Scientist: How does a nanobody grip a helical surface where greasy side chains lie beside charged ones? The target is the FAD-binding PCMH-type domain of bifunctional solanapyrone synthase from Alternaria solani.

Target: APKNPACIYTPNDVKGVSLGVKVATFVQAKFAIRSGGHSPMEYFANIDGGVLISLAGIKTLEYNADTQTQRSGFGNLWQDVYRHVNAQGRTVVGGRTGSVGLALTLGGGLSHFSNAYGWAAQNVLSYEMVLADGSIVIASEEENSDLYFAVKAGANNFGIVTHIVQRTYPL

Starting nanobody: QLQLVESGGGLVQAGGSMRLSCAASGSISDDVMGWHRQAPGKQRELVAAILEDLIYYDDSVKGRFTISRDNTKNTVYLQMNSLKVEDTAVYYCARQSFTGRPRIYWGQGTQVTVSS

The predicted pose of the binder on its target:
Amino acid sequence: APKNPACIYTPNDVKGVSLGVKVATFVQAKFAIRSGGHSPMEYFANIDGGVLISLAGIKTLEYNADTQTQRSGFGNLWQDVYRHVNAQGRTVVGGRTGSVGLALTLGGGLSHFSNAYGWAAQNVLSYEMVLADGSIVIASEEENSDLYFAVKAGANNFGIVTHIVQRTYPL
Amino acid sequence: QLQLVESGGGLVQAGGSMRLSCAASGSISDDVMGWHRQAPGKQRELVAAILEDLIYYDDSVKGRFTISRDNTKNTVYLQMNSLKVEDTAVYYCARQSFTGRPRIYWGQGTQVTVSS
């Protein structure tokens, strides 16, 4: 049966996610995170009587020509990312099904699906995340590297990823 | 040390309205501000919370109560409409800071009594 959260909150940026985590902590509410797109896990992401924080509004798509990297928000589908990067003559290593969200491909949950798309995570250079205390951090090889490697390996209990930066390749 | 002082409570008939105020001695712009209430013989319970534009209401008051804040006056308000006898309680202003170690600060409370 579908779950019915008491509140659905859809922030548009990492600060909004941070505010949501802080309010949820204050009110001692259970919360769950949902990314965008069609997902067989949609009903498992909902919560009865608590707060659902949906990442569907985090639609950032930014190509940096100097570094040839793509910054993408977790509200995007892979088809959105590919379309944006391909317009720059580039591509990324990502999910094979365009209607699949970035979170399903890059982050944990189903270990079998994560292994099928594990090489996509190898191309992630950094994660922008909201931690349980609401703090916003960047995790990369150079900064918070223990967190970076844990998230890259599929751990999902350290915080909420809102954005990634990926290396790109010629189209 | 931040102090919170509630005001605006009193006696009101069922169906009436009342506005509570909570004046803080320092800046509240970065903190979650909220209202809790405690009815006689009951545990203190959350009523509403606000951080910037994000607002949360307990289901028992949604649609009847409105929380707001004025950061220039360091004041949080609770507008209570369509009051019911079961809204009778001591209402407490609460502040939770996330600078450093998270802490909750409480006001002294203000009595709201709703008569039938």

Colleague: Every structure and binding outcome here is a computer prediction, with nothing measured. Each trial makes swaps in the baseline, the best binder so far. Numbering runs sequentially along each chain, without an antibody scheme.

Scientist: What about Val32 to Tyr in CDR1, with Gln96 to Trp in CDR3?

Colleague: Predicted affinity decreases. Neither this variant nor the start docks reliably, so contacts cannot explain it.

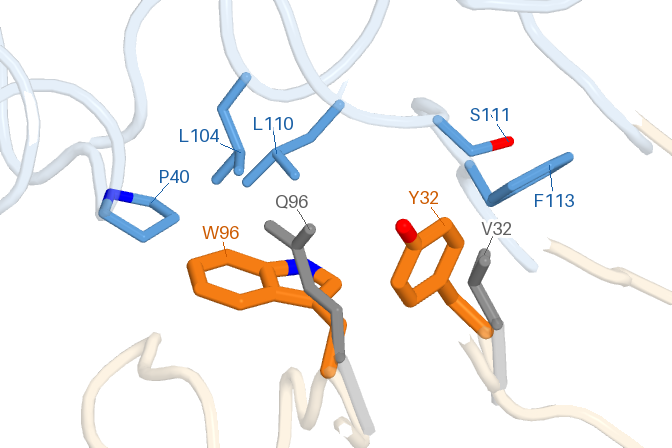
Val32 to Tyr and Gln96 to Trp near target Pro40, Leu110 and Phe113, with the old binder overlaid on the new pose (old side chains gray, new orange, target blue). Here and below, any dashes link polar atoms that lie close in one sampled model; the discussion ignores those that don't recur across predictions.

Scientist: And Phe98 to Val in CDR3?

Colleague: That is expected to hurt. An aromatic ring is lost, but the binder's placement is too uncertain to say why that matters.

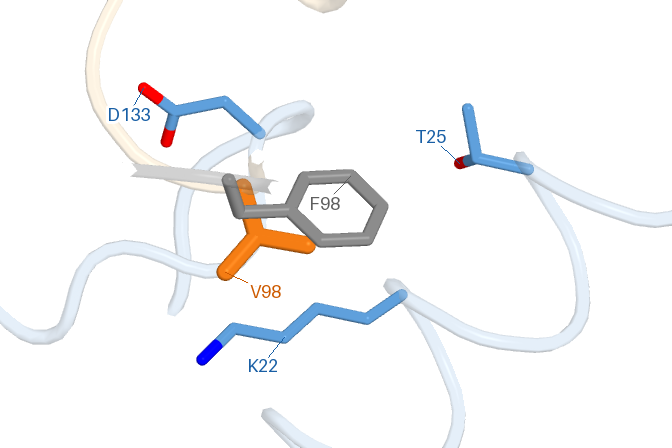
Phe98 to Val near target Lys22, Thr25 and Asp133.

Scientist: Ala49 to Val with Leu54 to Phe, both in CDR2?

Colleague: The pair comes out behind in the prediction. Both side chains grow, with still no dependable pose to interpret.

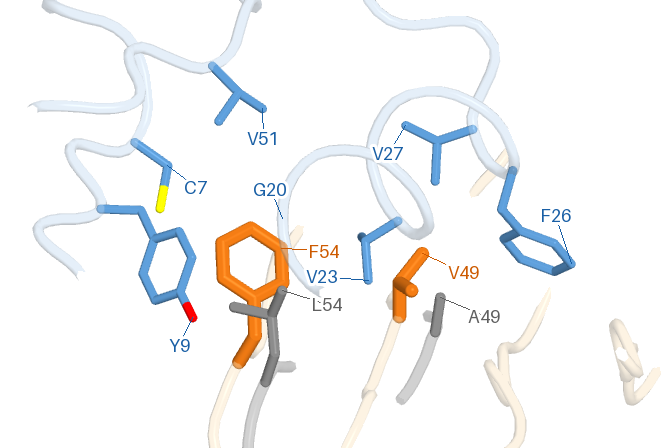
Ala49 to Val and Leu54 to Phe near target Tyr9, Val23 and Phe26.

Scientist: What of Ser29 to Ile in CDR1 and Arg95 to Tyr in CDR3?

Colleague: Predicted affinity increases greatly, making this the baseline. A credible pose emerges, although Ile29 makes no consistent contact and Tyr95 only grazes target Phe26. Removing a charge near that ring may help, but neither swap is tested alone.

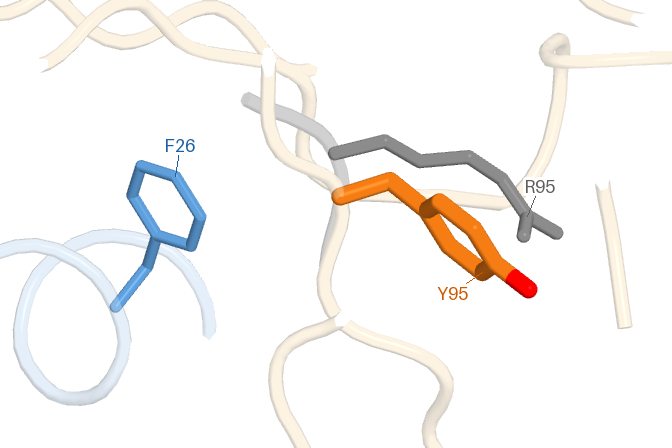
Arg95 to Tyr beside target Phe26.

Scientist: Gly34 to Asp in CDR1, with Leu54 to Val?

Colleague: This is expected to be a much weaker binder, with no reliable pose. In the baseline, Gly34 brushes target Phe26, while Leu54 rests against target Tyr9, Leu19 and Val23. Either the added charge or the shorter side chain could be responsible.

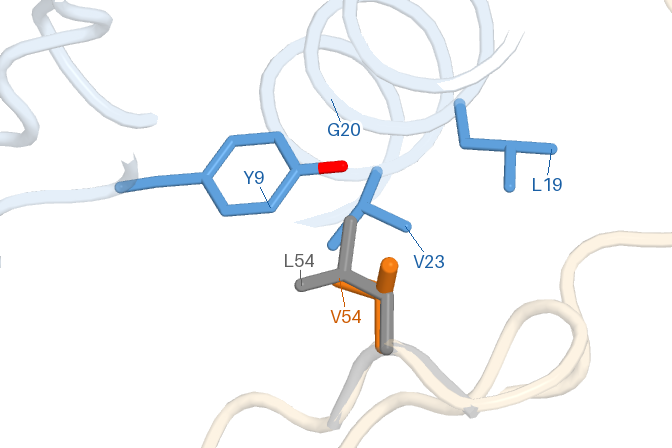
Leu54 to Val, overlaid on the earlier pose, near target Tyr9, Leu19 and Val23.

Scientist: How about Gly34 to Ile and Ala49 to Ser?

Colleague: They fall far behind in the prediction, and docking becomes uncertain. Both original residues touch target Phe26, so isoleucine may crowd the ring, while serine may make its surroundings too polar.

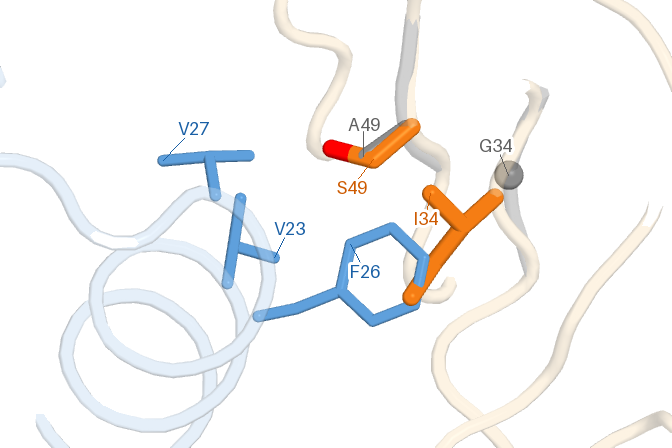
Gly34 to Ile and Ala49 to Ser, overlaid on the earlier pose, near target Val23, Phe26 and Val27.

Scientist: Gly34 to Leu, together with Leu54 to Val?

Colleague: Predicted affinity decreases sharply. Every variant replacing Gly34 has lost its defined pose, suggesting little room beside target Phe26, though each carries another swap.

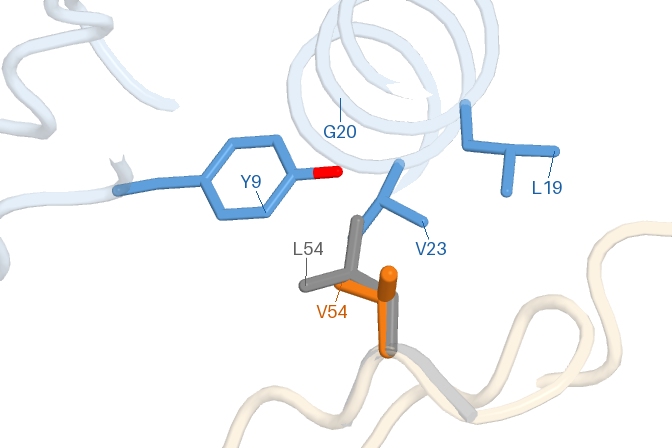
Leu54 to Val, overlaid on the earlier pose, near target Tyr9, Leu19, Gly20 and Val23.

Scientist: And Leu51 to Glu in CDR2, with Tyr95 to His?

Colleague: These are expected to hurt badly, leaving no trustworthy pose. Leu51 lies against target Leu19, Lys22 and Val23, a largely hydrocarbon surface where burying a carboxylate could be costly. Changing Tyr95, at the edge of target Phe26, may also contribute.

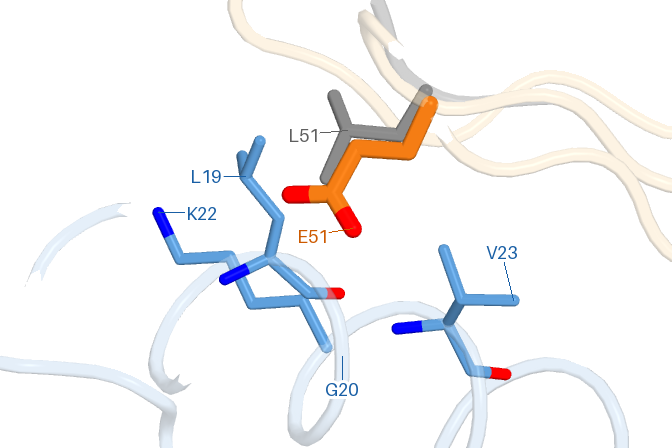
Leu51 to Glu, overlaid on the earlier pose, near target Leu19, Lys22 and Val23.

Scientist: What happens with Leu54 to Val and Tyr56 to Phe, in CDR2?

Colleague: This is expected to be a stronger binder, and both swaps are kept. Val54 retains leucine's contacts with target Tyr9, Leu19 and Val23. Phe56 still meets target Val27 and adds target Val51, so shedding the hydroxyl may suit this nonpolar patch. Since Val54 is tolerated here, suspicion for its earlier setbacks falls on the Gly34 swaps.

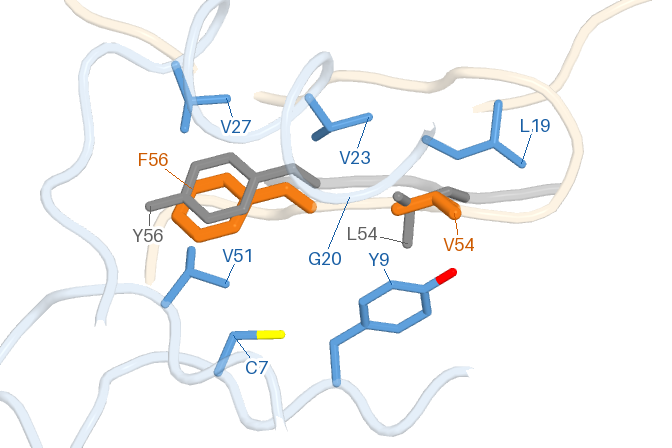
Leu54 to Val and Tyr56 to Phe near target Tyr9, Val23, Val27 and Val51.

Scientist: Ile104 to Lys in CDR3?

Colleague: Predicted affinity increases, and Lys104 joins the baseline. Like isoleucine, it leans on target Phe26, but it also hydrogen-bonds to that residue's backbone. This apparently outweighs two losses: binder Gln96 gives up its own bond to that backbone, and binder Leu51 leaves target Val23.

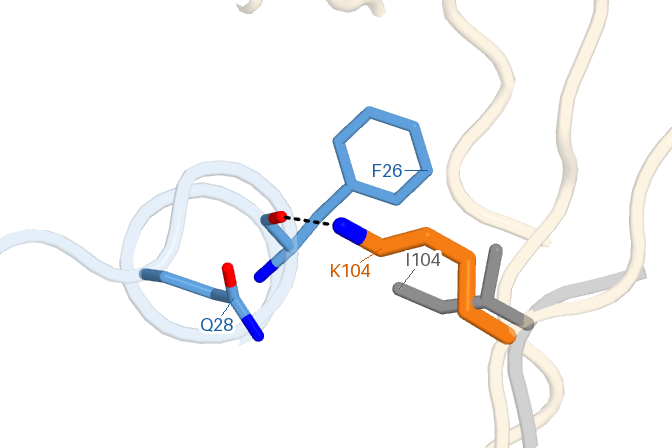
Ile104 to Lys near target Phe26 and Gln28.

Scientist: What about Gly34 to Trp, with Ala94 to Phe in CDR3?

Colleague: The variant comes out far behind in the prediction and cannot be placed confidently. Ala94 nestles against target Phe26 and Gly34 skims it, so the new rings probably fill space it needs.

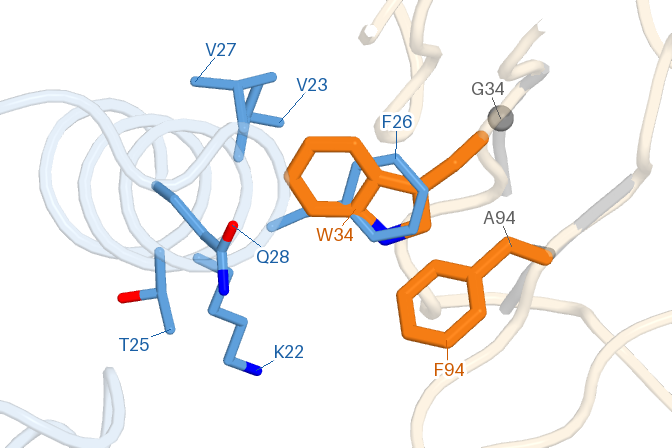
Gly34 to Trp and Ala94 to Phe, overlaid on the earlier pose, near target Val23, Phe26 and Val27.

Scientist: Asp53 to Arg in CDR2, plus Gln96 to Met?

Colleague: Together they are expected to help, and both carry forward. Asp53 scarcely reaches target Leu19, whereas Arg53 lies against it and forms a salt bridge with target Asp13. Met96 keeps glutamine's contact with target Phe26 and adds target Thr25. Either gain could explain the result.

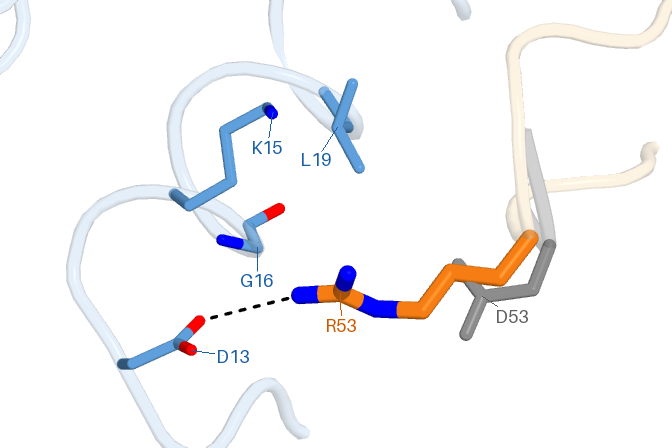
Asp53 to Arg near target Asp13, Lys15 and Leu19.

Scientist: How does Leu51 to Phe fare?

Colleague: It is expected to give a weaker binder. Both side chains touch target Leu19 and Lys22, so the contacts leave this unexplained.

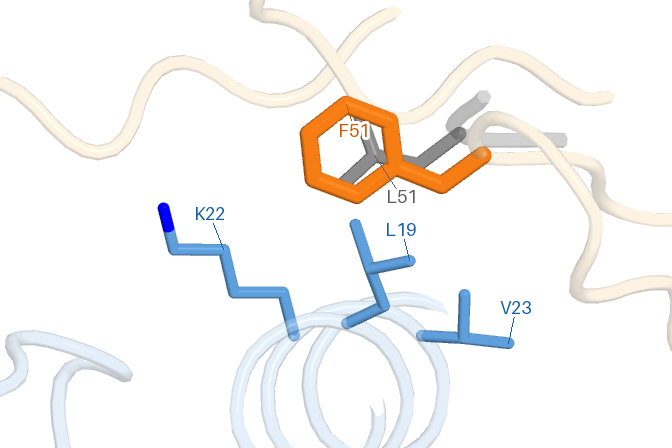
Leu51 to Phe near target Leu19, Lys22 and Val23.

Scientist: Glu52 to Asp in CDR2?

Colleague: Predicted affinity is essentially unchanged, and Glu52 stays. The shorter aspartate still touches target Leu19 but loses the salt bridge to target Lys15, suggesting that this bridge adds little.

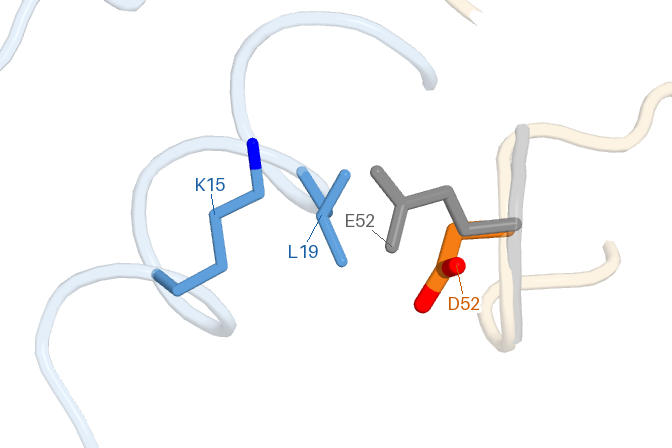
Glu52 to Asp near target Lys15 and Leu19.

Scientist: And Leu51 to Asn with Arg53 to Gly?

Colleague: Predicted affinity decreases. Asn51 stays on target Leu19, adds a hydrogen bond to its backbone, and trades target Lys22 for Val23. Gly53 loses arginine's hold on target Asp13 and Leu19, which the new bond may not repay.

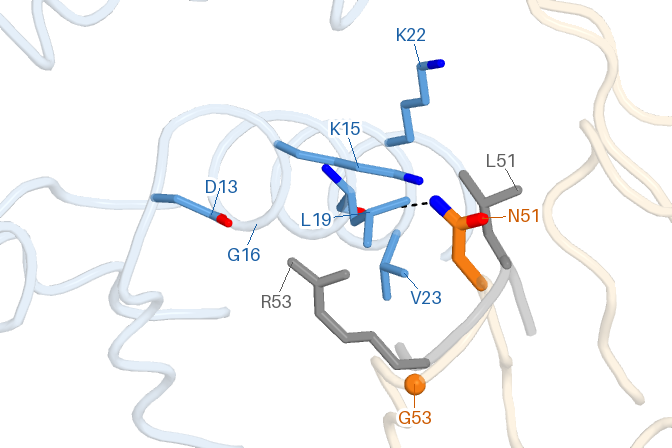
Leu51 to Asn and Arg53 to Gly near target Asp13, Leu19, Lys22 and Val23.

Scientist: Arg53 to Lys and Phe98 to Leu?

Colleague: These come out behind in the prediction. Despite keeping the charge, Lys53 holds neither target Asp13 nor Leu19. Leu98 retains target Lys22 but loses target Thr25, which binder Pro102 picks up. Shorter reach at either position could be the cause.

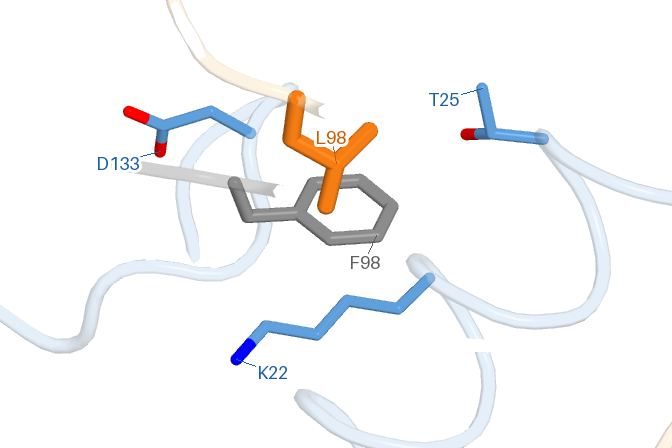
Phe98 to Leu near target Lys22, Thr25 and Asp133.

Scientist: What about Glu52 to Tyr with Met96 to Trp?

Colleague: That is expected to be a far weaker binder, without a settled pose. Tyrosine cannot form the salt bridge to target Lys15, but aspartate loses it harmlessly. Bulk seems likelier, perhaps tryptophan crowding target Thr25 and Phe26 where methionine fits, though the swaps are not separated.

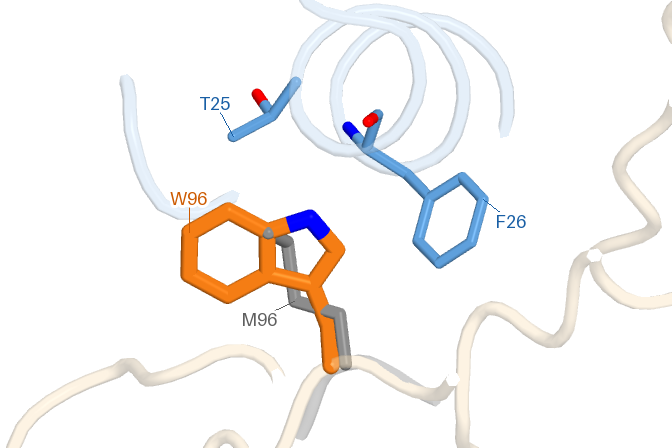
Met96 to Trp, overlaid on the earlier pose, near target Thr25 and Phe26.

Scientist: Which design is best overall?

Colleague: The one combining Ser29 to Ile, Asp53 to Arg, Leu54 to Val, Tyr56 to Phe, Arg95 to Tyr, Gln96 to Met and Ile104 to Lys. Its interface is confidently modelled, and its predicted affinity is far above the start's.

Final nanobody: QLQLVESGGGLVQAGGSMRLSCAASGSIIDDVMGWHRQAPGKQRELVAAILERVIFYDDSVKGRFTISRDNTKNTVYLQMNSLKVEDTAVYYCAYMSFTGRPRKYWGQGTQVTVSS

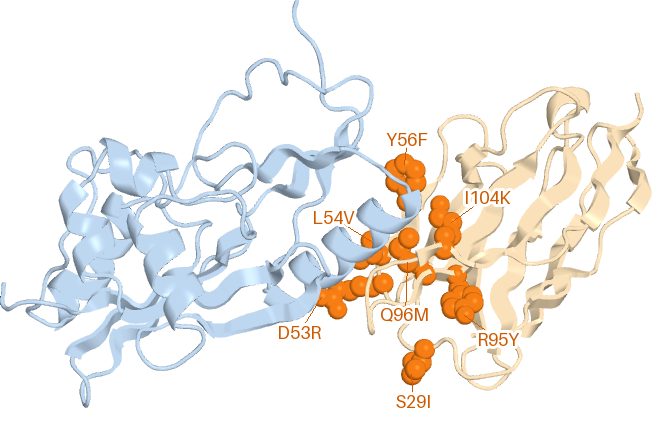
The final complex, with the target pale blue, the binder pale orange and side chains differing from the start as orange spheres.

Scientist: So what does this target want from a binder?

Colleague: The predictions favor a pocket around target Phe26, with small binder residues at Gly34, Ala49 and Ala94, lined by Val32, Met96 and framework His36 and Leu46. Lys104 adds a backbone hydrogen bond, and Tyr95, which arrives with Ile29, sits at the edge.

Along the helix, they favor nonpolar binder side chains: Leu51 and Val54 around target Leu19, Phe56 on target Val27, and Phe98 across target Lys22 and Thr25. Binder Arg53 appears well suited to reach target Asp13, while either acid serves at binder position 52.

They argue against bulk around target Phe26, an aromatic or polar residue at binder position 51, and shorter side chains at 53 or 98. Most of these lessons come from paired swaps, so the individual preferences remain inferences.